Student: The target is a bacterial pyridoxamine 5'-phosphate oxidase family protein: MTLKEYFTTTEGTAVLSTADREGNVNSAIYARPHVMDDGRLAFLMRERLSYANISSNPRAAYLFKENGPGYQGKRLILNKVDESDDQELVESLRRTSHGSKKGDDITRVVYFQVTKELPLVGSGE

The starting design is a 70-residue minibinder: GKLRISLDGVFKLADEPGISRADAEQIDNLARIMLDENADEDDGLIDVDLMARFDSPEIARRFYAFVRSQ

Computed backbone of the complex, before any changes:
Amino acid sequence: MTLKEYFTTTEGTAVLSTADREGNVNSAIYARPHVMDDGRLAFLMRERLSYANISSNPRAAYLFKENGPGYQGKRLILNKVDESDDQELVESLRRTSHGSKKGDDITRVVYFQVTKELPLVGSGE
Amino acid sequence: GKLRISLDGVFKLADEPGISRADAEQIDNLARIMLDENADEDDGLIDVDLMARFDSPEIARRFYAFVRSQ
């Protein structure tokens, strides 16, 4: 199963963790990423703490636990590689049929390269 | 619940003074997740009673006050 198929068909709870240049960490609940055709992950972000962190330190970690009684999921090690404020692109990535009529002018698509993909449990090395 | 708010309304709350960037980020993200979980609903609105179940009574009070002022 590809990563794109996995996040399209699998529900769960996830945390994105980031840090500033001094190593002050932050963790925030995030929705599942959009997996682009080139394999990058895309997240919708507003100018909040994670966005500020990755502007000075592109490293991030994404911890995903699948819904249900088991402990299945993924650990993804990420680097920010690009972003876009194209509001048509932002709207195309929303999972609902409704949003702001002005669009989310300060919402961006933030792209991450997946540098390592691990199961929730297991080294993968 | 019968109180409903748009995603834009939630973002306006998250932008208010006194809400930290970390809290604002969580408010943003939880609103997106709630809309994803209710993908079958076609109105783009968020149930305030479900969203405002925060451990912080202050943020919950701000959420309700903001919604009622809209």
């Amino acid at each position: 199963m590809t990563l794109k198929e996995y996040f399209t068909t699998t529900e769960g709870t996830a945390v994105l963790s980031t840090a500033d240049r001094e190593g002050n960490v932050n963790s925030a609940i995030y929705a599942r990423p959009h997996v682009m055709d080139d394999g990058r992950l895309a997240f919708l972000m507003r100018e909040r703490l994670s966005y500020a962190n990755i502007s000075s330190n592109p490293r991030a970690a994404y911890l995903f636990k699948e819904n249900g009684p088991g402990y299945q999921g993924k650990r993804l090690i990420l680097n920010k590689v690009d972003e876009s404020d194209d509001q048509e692109l932002v709207e195309s990535l929303r999972r609902t049929s409704h949003g702001s009529k002005k669009g989310d002018d300060i919402t961006r698509v933030v792209y991450f390269q997946v540098t390592k993909e691990l199961p929730l449990v297991g080294s993968g090395e | 619940g019968k109180l409903r708010i748009s995603l834009d309304g939630v973002f306006k709350l998250a932008d208010e003074p006194g809400i930290s960037r970390a809290d604002a980020e969580q408010i943003d993200n939880l609103a997106r997740i709630m809309l994803d979980e209710n993908a079958d609903e076609d109105d783009g609105l968020i149930d305030v009673d479900l969203m405002a179940r925060f451990d912080s009574p202050e943020i919950a009070r701000r959420f309700y006050a903001f919604v009622r002022s809209q």

How does it sit?

Tutor: Mostly on its second helix, where Glu25 hydrogen-bonds to target Tyr30 and Ser50, Gln26 and Asn29 bond to the backbone of target Ile29, and Ile33 rests against target Tyr30 and Ala31. Binder Asp15 and Asp28 form salt bridges with target Arg46 and Arg48, while binder Phe11 leans on Arg46. All structures and outcomes here are computed predictions, untested by experiment.

Student: What comes of the first trial, alanine 22 to serine with aspartate 43 to threonine?

Tutor: A predicted loss. Ser22 only grazes target Asn26 and Leu49, as alanine does, and Thr43 gives up a faint contact with target His98. Binder Arg32 also loses its hydrogen bond to target Thr107, but no cause stands out.

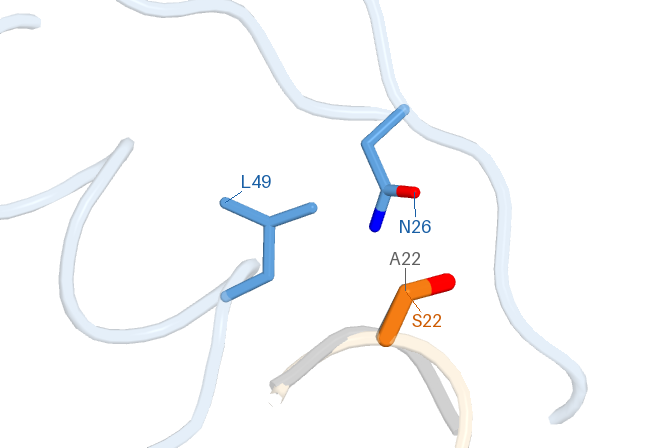
Alanine 22 to serine near target Asn26 and Leu49, with the old side chain gray, the new orange and target residues blue. Dashes in these pictures mark polar contacts in a single prediction; only those that persist from model to model count as bonds in the text.

Student: And phenylalanine 11 to methionine with arginine 21 to lysine?

Tutor: That scores below the start. Phe11 normally lies against target Arg46, and binder Arg21 against target Arg48 and Leu49. Slimmer side chains may cover these less well, though the variant cannot be placed reliably.

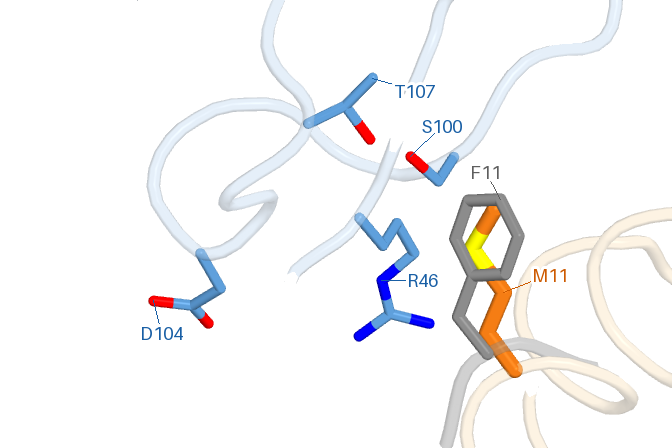
Phenylalanine 11 to methionine, with target Arg46 and Asp104.

Student: Phenylalanine 11 to asparagine, aspartate 28 to methionine and asparagine 29 to serine?

Tutor: A large predicted loss, with no dependable pose. The swaps remove a ring against target Arg46, a charge pairing with Arg46 and Arg48, and an amide bonding to the target backbone. Any could matter.

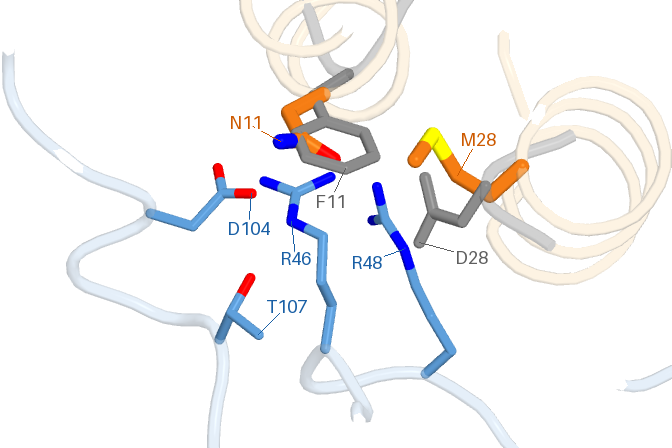
Phenylalanine 11 to asparagine and aspartate 28 to methionine, overlaid on the earlier pose by target Arg46 and Arg48.

Student: What about phenylalanine 11 to tyrosine with alanine 14 to aspartate?

Tutor: Predicted affinity falls sharply, and the placement is uncertain. Tyrosine adds a hydroxyl to the ring beside target Arg46, while aspartate replaces a methyl skimming target Arg48. Perhaps these polar groups lack room, even near positive charges.

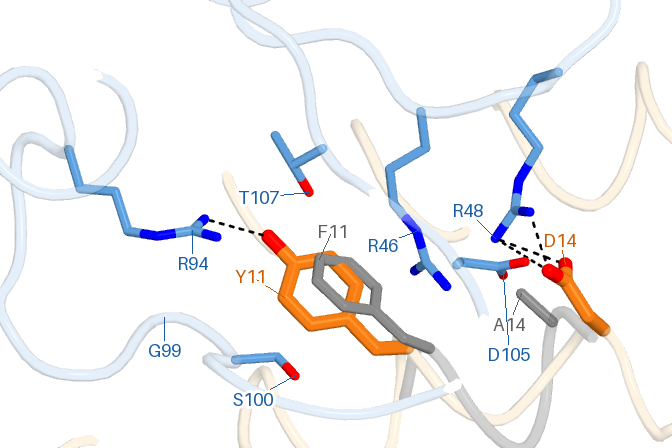
Phenylalanine 11 to tyrosine and alanine 14 to aspartate, with target Arg46 and Arg48.

Student: Glutamate 25 to leucine with arginine 32 to tyrosine?

Tutor: This scores far below the start and has no trustworthy pose. Leucine cannot make glutamate's hydrogen bonds to target Tyr30 and Ser50, a plausible cost, but the arginine bonding to target Thr107 goes too.

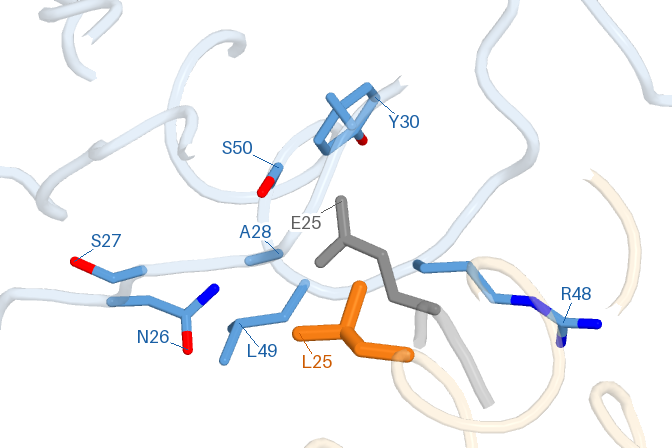
Glutamate 25 to leucine, overlaid on the earlier pose by target Tyr30 and Ser50.

Student: Isoleucine 33 to threonine with aspartate 42 to glycine?

Tutor: The pair is predicted to impair binding severely, leaving the pose unresolved. Threonine offers target Tyr30 and Ala31 less hydrophobic surface, and glycine lacks the side chain that bonds to target Ser97. This trial cannot separate the two.

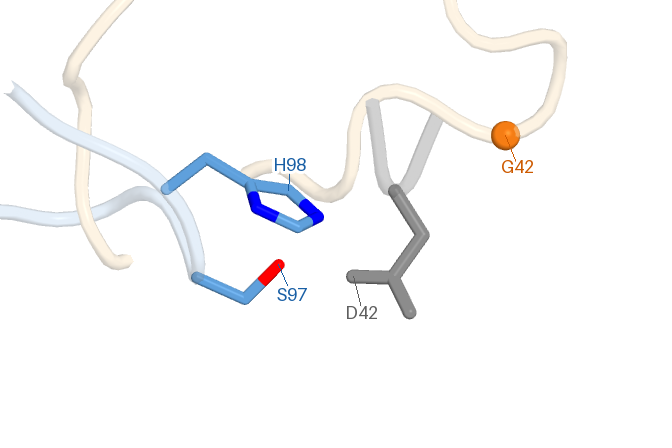
Aspartate 42 to glycine, overlaid on the earlier pose by target Ser97 and His98.

Student: Glutamine 26 to asparagine with glutamate 37 to glutamine?

Tutor: A predicted gain, making this the best design so far. The shorter binder Asn26 keeps the bond to target Ile29's backbone, while position 37 has no stable contact before or after. Binder Asp36 gains a salt bridge with target Arg32, and binder Asp8 no longer sits near the like-charged target Asp104. Those shifts may outweigh a lost bond to target Thr107.

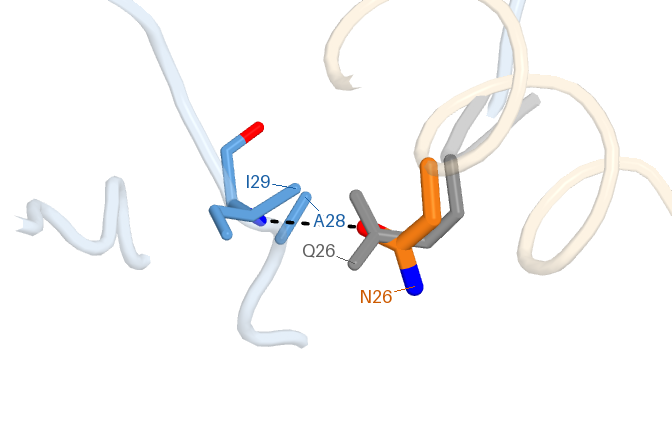
Glutamine 26 to asparagine, with target Ala28 and Ile29.

Student: Building on that, lysine 12 to methionine with alanine 22 to phenylalanine?

Tutor: Predicted affinity falls steeply. Position 12 stays clear of the target, Phe22 settles against target Leu49, and binder Glu25 gains a bond to target Asn26. Binder Arg32 leaves target Leu44, but the contacts hardly explain so large a drop.

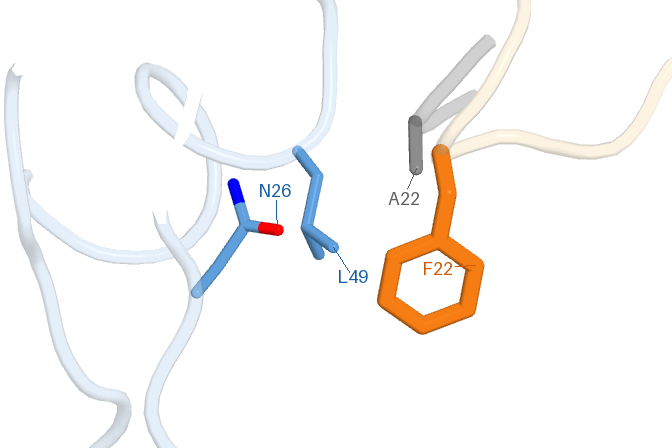
Alanine 22 to phenylalanine, with target Asn26 and Leu49.

Student: Arginine 32 to glutamate with aspartate 55 to leucine?

Tutor: Predicted affinity rises, and both swaps carry forward. Binder Arg32 sits near another positive charge, target Arg94, whereas Glu32 forms a salt bridge with it. Turning repulsion into attraction is the likely reason, although Leu55, which makes no lasting target contact, could contribute indirectly.

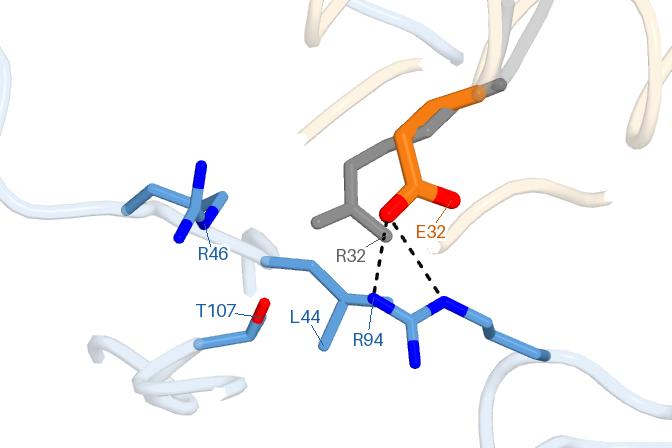
Arginine 32 to glutamate, with target Leu44 and Arg94.

Student: Asparagine 29 to phenylalanine with aspartate 43 to tyrosine?

Tutor: That scores far below the best design so far, without a reliable pose. A phenyl ring cannot replace Asn29's hydrogen bond to target Ile29. Binder Asp43 only brushes target Ser97 and His98, so I suspect position 29 more.

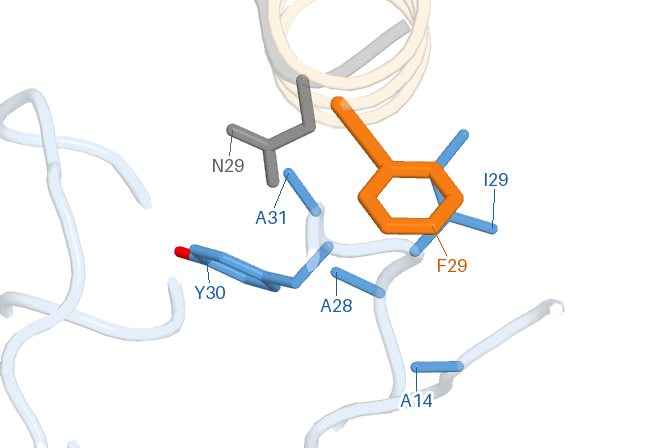
Asparagine 29 to phenylalanine, overlaid on the earlier pose by target Ile29 and Tyr30.

Student: Alanine 24 to tyrosine with glutamate 32 to tryptophan?

Tutor: A large predicted loss, with the binder's position in doubt. Tryptophan forfeits the salt bridge to target Arg94, and tyrosine may not fit where alanine nestles against target Arg48.

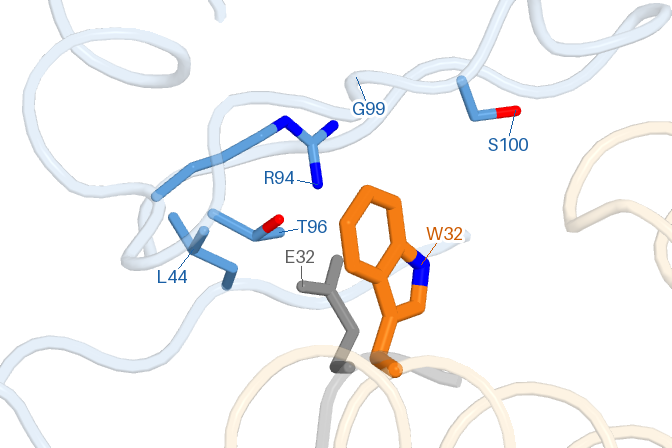
Glutamate 32 to tryptophan, with target Leu44 and Arg94.

Student: How about glutamate 16 to arginine with aspartate 42 to glycine?

Tutor: Predicted binding is about unchanged, so neither is kept. Position 16 has no steady partner either way. Gly42 lets go of target Ser97, while binder Ala39 meets target Arg95. This tolerance hints that Thr33 drives the earlier loss involving Gly42, though the surrounding design differs.

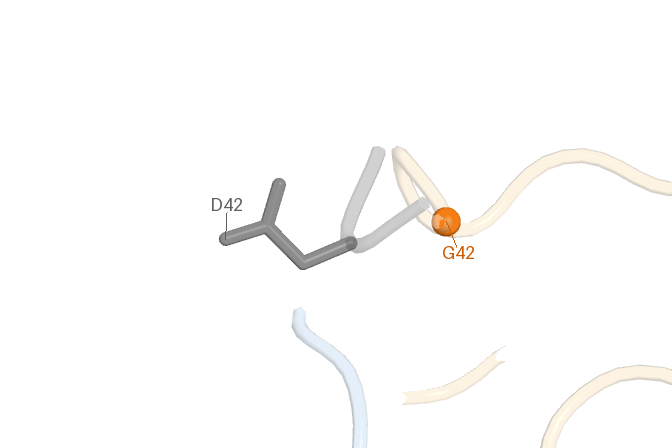
Aspartate 42 to glycine, with the old binder overlaid on the new pose.

Student: Leucine 7 to phenylalanine, aspartate 28 to leucine and aspartate 36 to threonine?

Tutor: They are predicted to impair binding. Position 7 moves from target Arg94 to Arg46, Gly99 and Ser100. Binder Leu28 loses the salt bridges to target Arg46 and Arg48, and binder Thr36 trades one with target Arg32 for contact with Arg95 and Thr96. The new contacts, including a bridge from binder Glu32 to target Arg46, apparently fail to compensate.

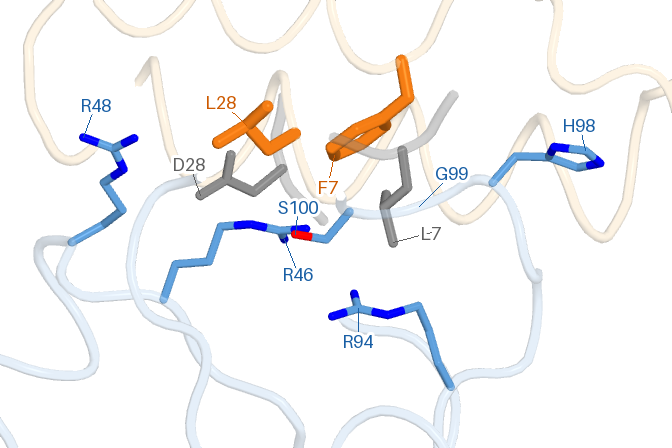
Leucine 7 to phenylalanine and aspartate 28 to leucine, with target Arg46, Arg48 and Arg94.

Student: Phenylalanine 11 to glutamate, alanine 14 to tyrosine and asparagine 29 to tyrosine?

Tutor: Predicted affinity falls a long way, and no clear pose emerges. The ring against target Arg46 and the amide bonding to target Ile29 both disappear, while Tyr14 may crowd target Arg48.

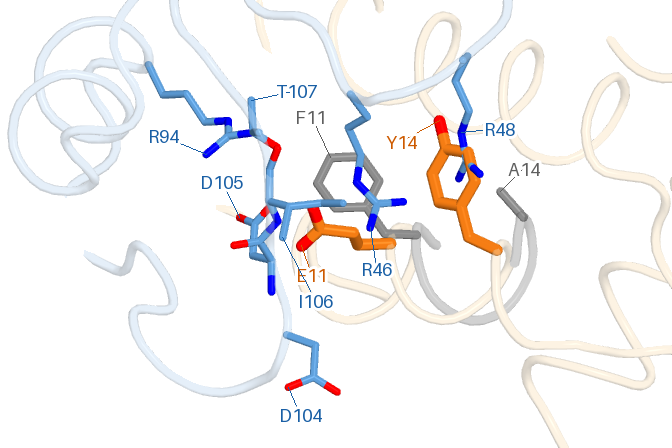
Phenylalanine 11 to glutamate and alanine 14 to tyrosine, overlaid on the earlier pose by target Arg46 and Arg48.

Student: Leucine 7 to isoleucine, asparagine 38 to histidine and alanine 60 to arginine?

Tutor: Together they are predicted to improve binding, and all are kept. Ile7 touches target Arg94 just as leucine does, and positions 38 and 60 still have no steady target contact. Elsewhere, binder Glu32 meets target Leu44, binder Gln37 meets target Glu11, and binder Asp36 bonds to target Arg32's backbone. The second helix may seat better, but no single swap can take the credit.

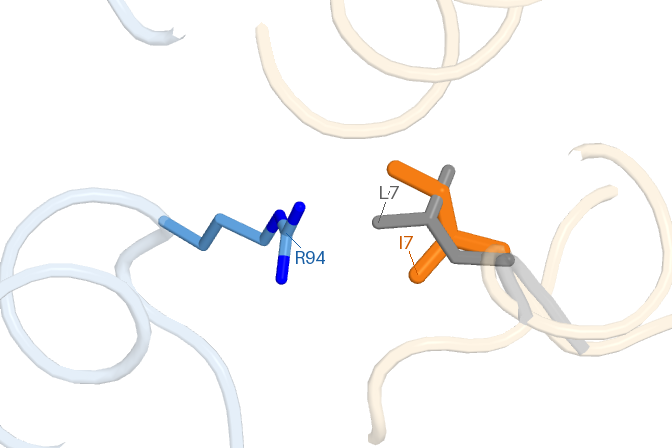
Leucine 7 to isoleucine, with target Arg94.

Student: Asparagine 29 to leucine, leucine 30 to glutamate and isoleucine 33 to phenylalanine?

Tutor: A heavy predicted loss, with no credible placement. All three original residues touch target Ile29. Removing a hydrogen bond while adding charge and bulk probably spoils that close fit.

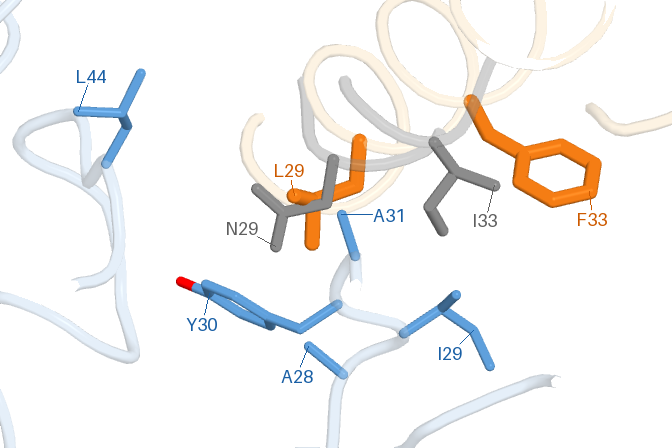
Asparagine 29 to leucine and isoleucine 33 to phenylalanine, with target Ile29, Tyr30 and Ala31.

Student: Aspartate 36 to glutamine with aspartate 42 to glutamate?

Tutor: This scores about level with the best design so far, which stays. Gln36 loses the salt bridges to target Arg32 and Arg95 but hydrogen-bonds to Arg32's side chain and backbone, which may compensate. Binder Glu42 keeps a backbone bond to target Ser97.

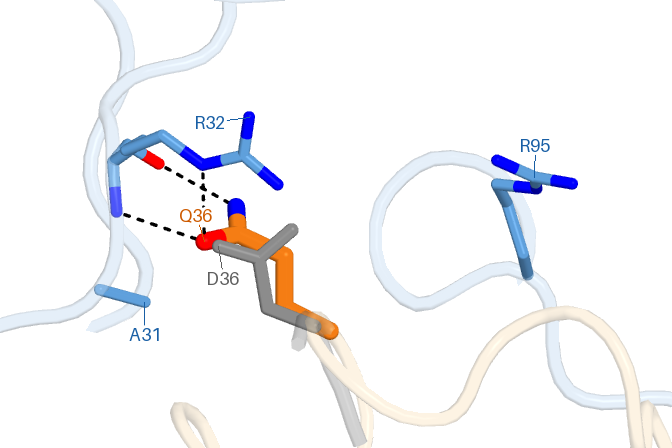
Aspartate 36 to glutamine, with target Ala31, Arg32 and Arg95.

Student: Which design is best overall?

Tutor: The one carrying Ile7, Asn26, Glu32, Gln37, His38, Leu55 and Arg60. It scores far above the start and has a confidently predicted interface. Its sequence is: GKLRISIDGVFKLADEPGISRADAENIDNLAEIMLDQHADEDDGLIDVDLMARFLSPEIRRRFYAFVRSQ

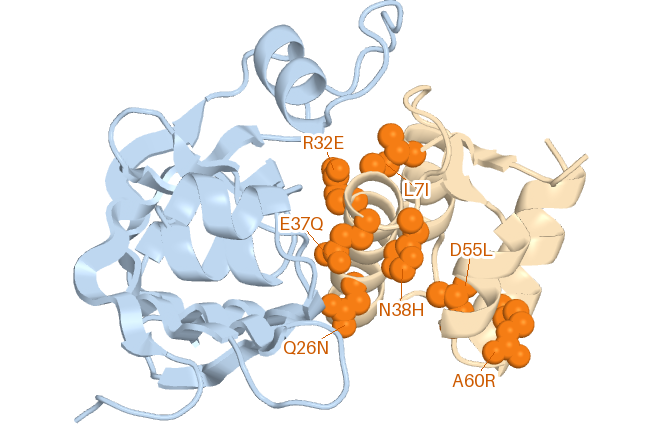
The final complex, with the target pale blue, the binder pale orange and changed side chains as orange spheres.

Student: So what does this target want from a binder?

Tutor: The predictions favor acidic side chains facing its arginines: binder Asp15 and Asp28 for target Arg46 and Arg48, and binder Glu32 for target Arg94. Along target Ala28 to Ala31, they favor hydrogen bonds from binder Glu25, Asn26 and Asn29, beside hydrophobic Leu30 and Ile33. Binder Phe11 appears to suit target Arg46, while binder position 36 tolerates an amide and 42 seems permissive.

Because the swaps come in groups, these preferences are inferences. Still, the predictions argue against bulky rings at binder positions 14, 22 and 24, a positive charge facing target Arg94, and replacing binder Phe11, Glu25, Asp28, Asn29 or Ile33.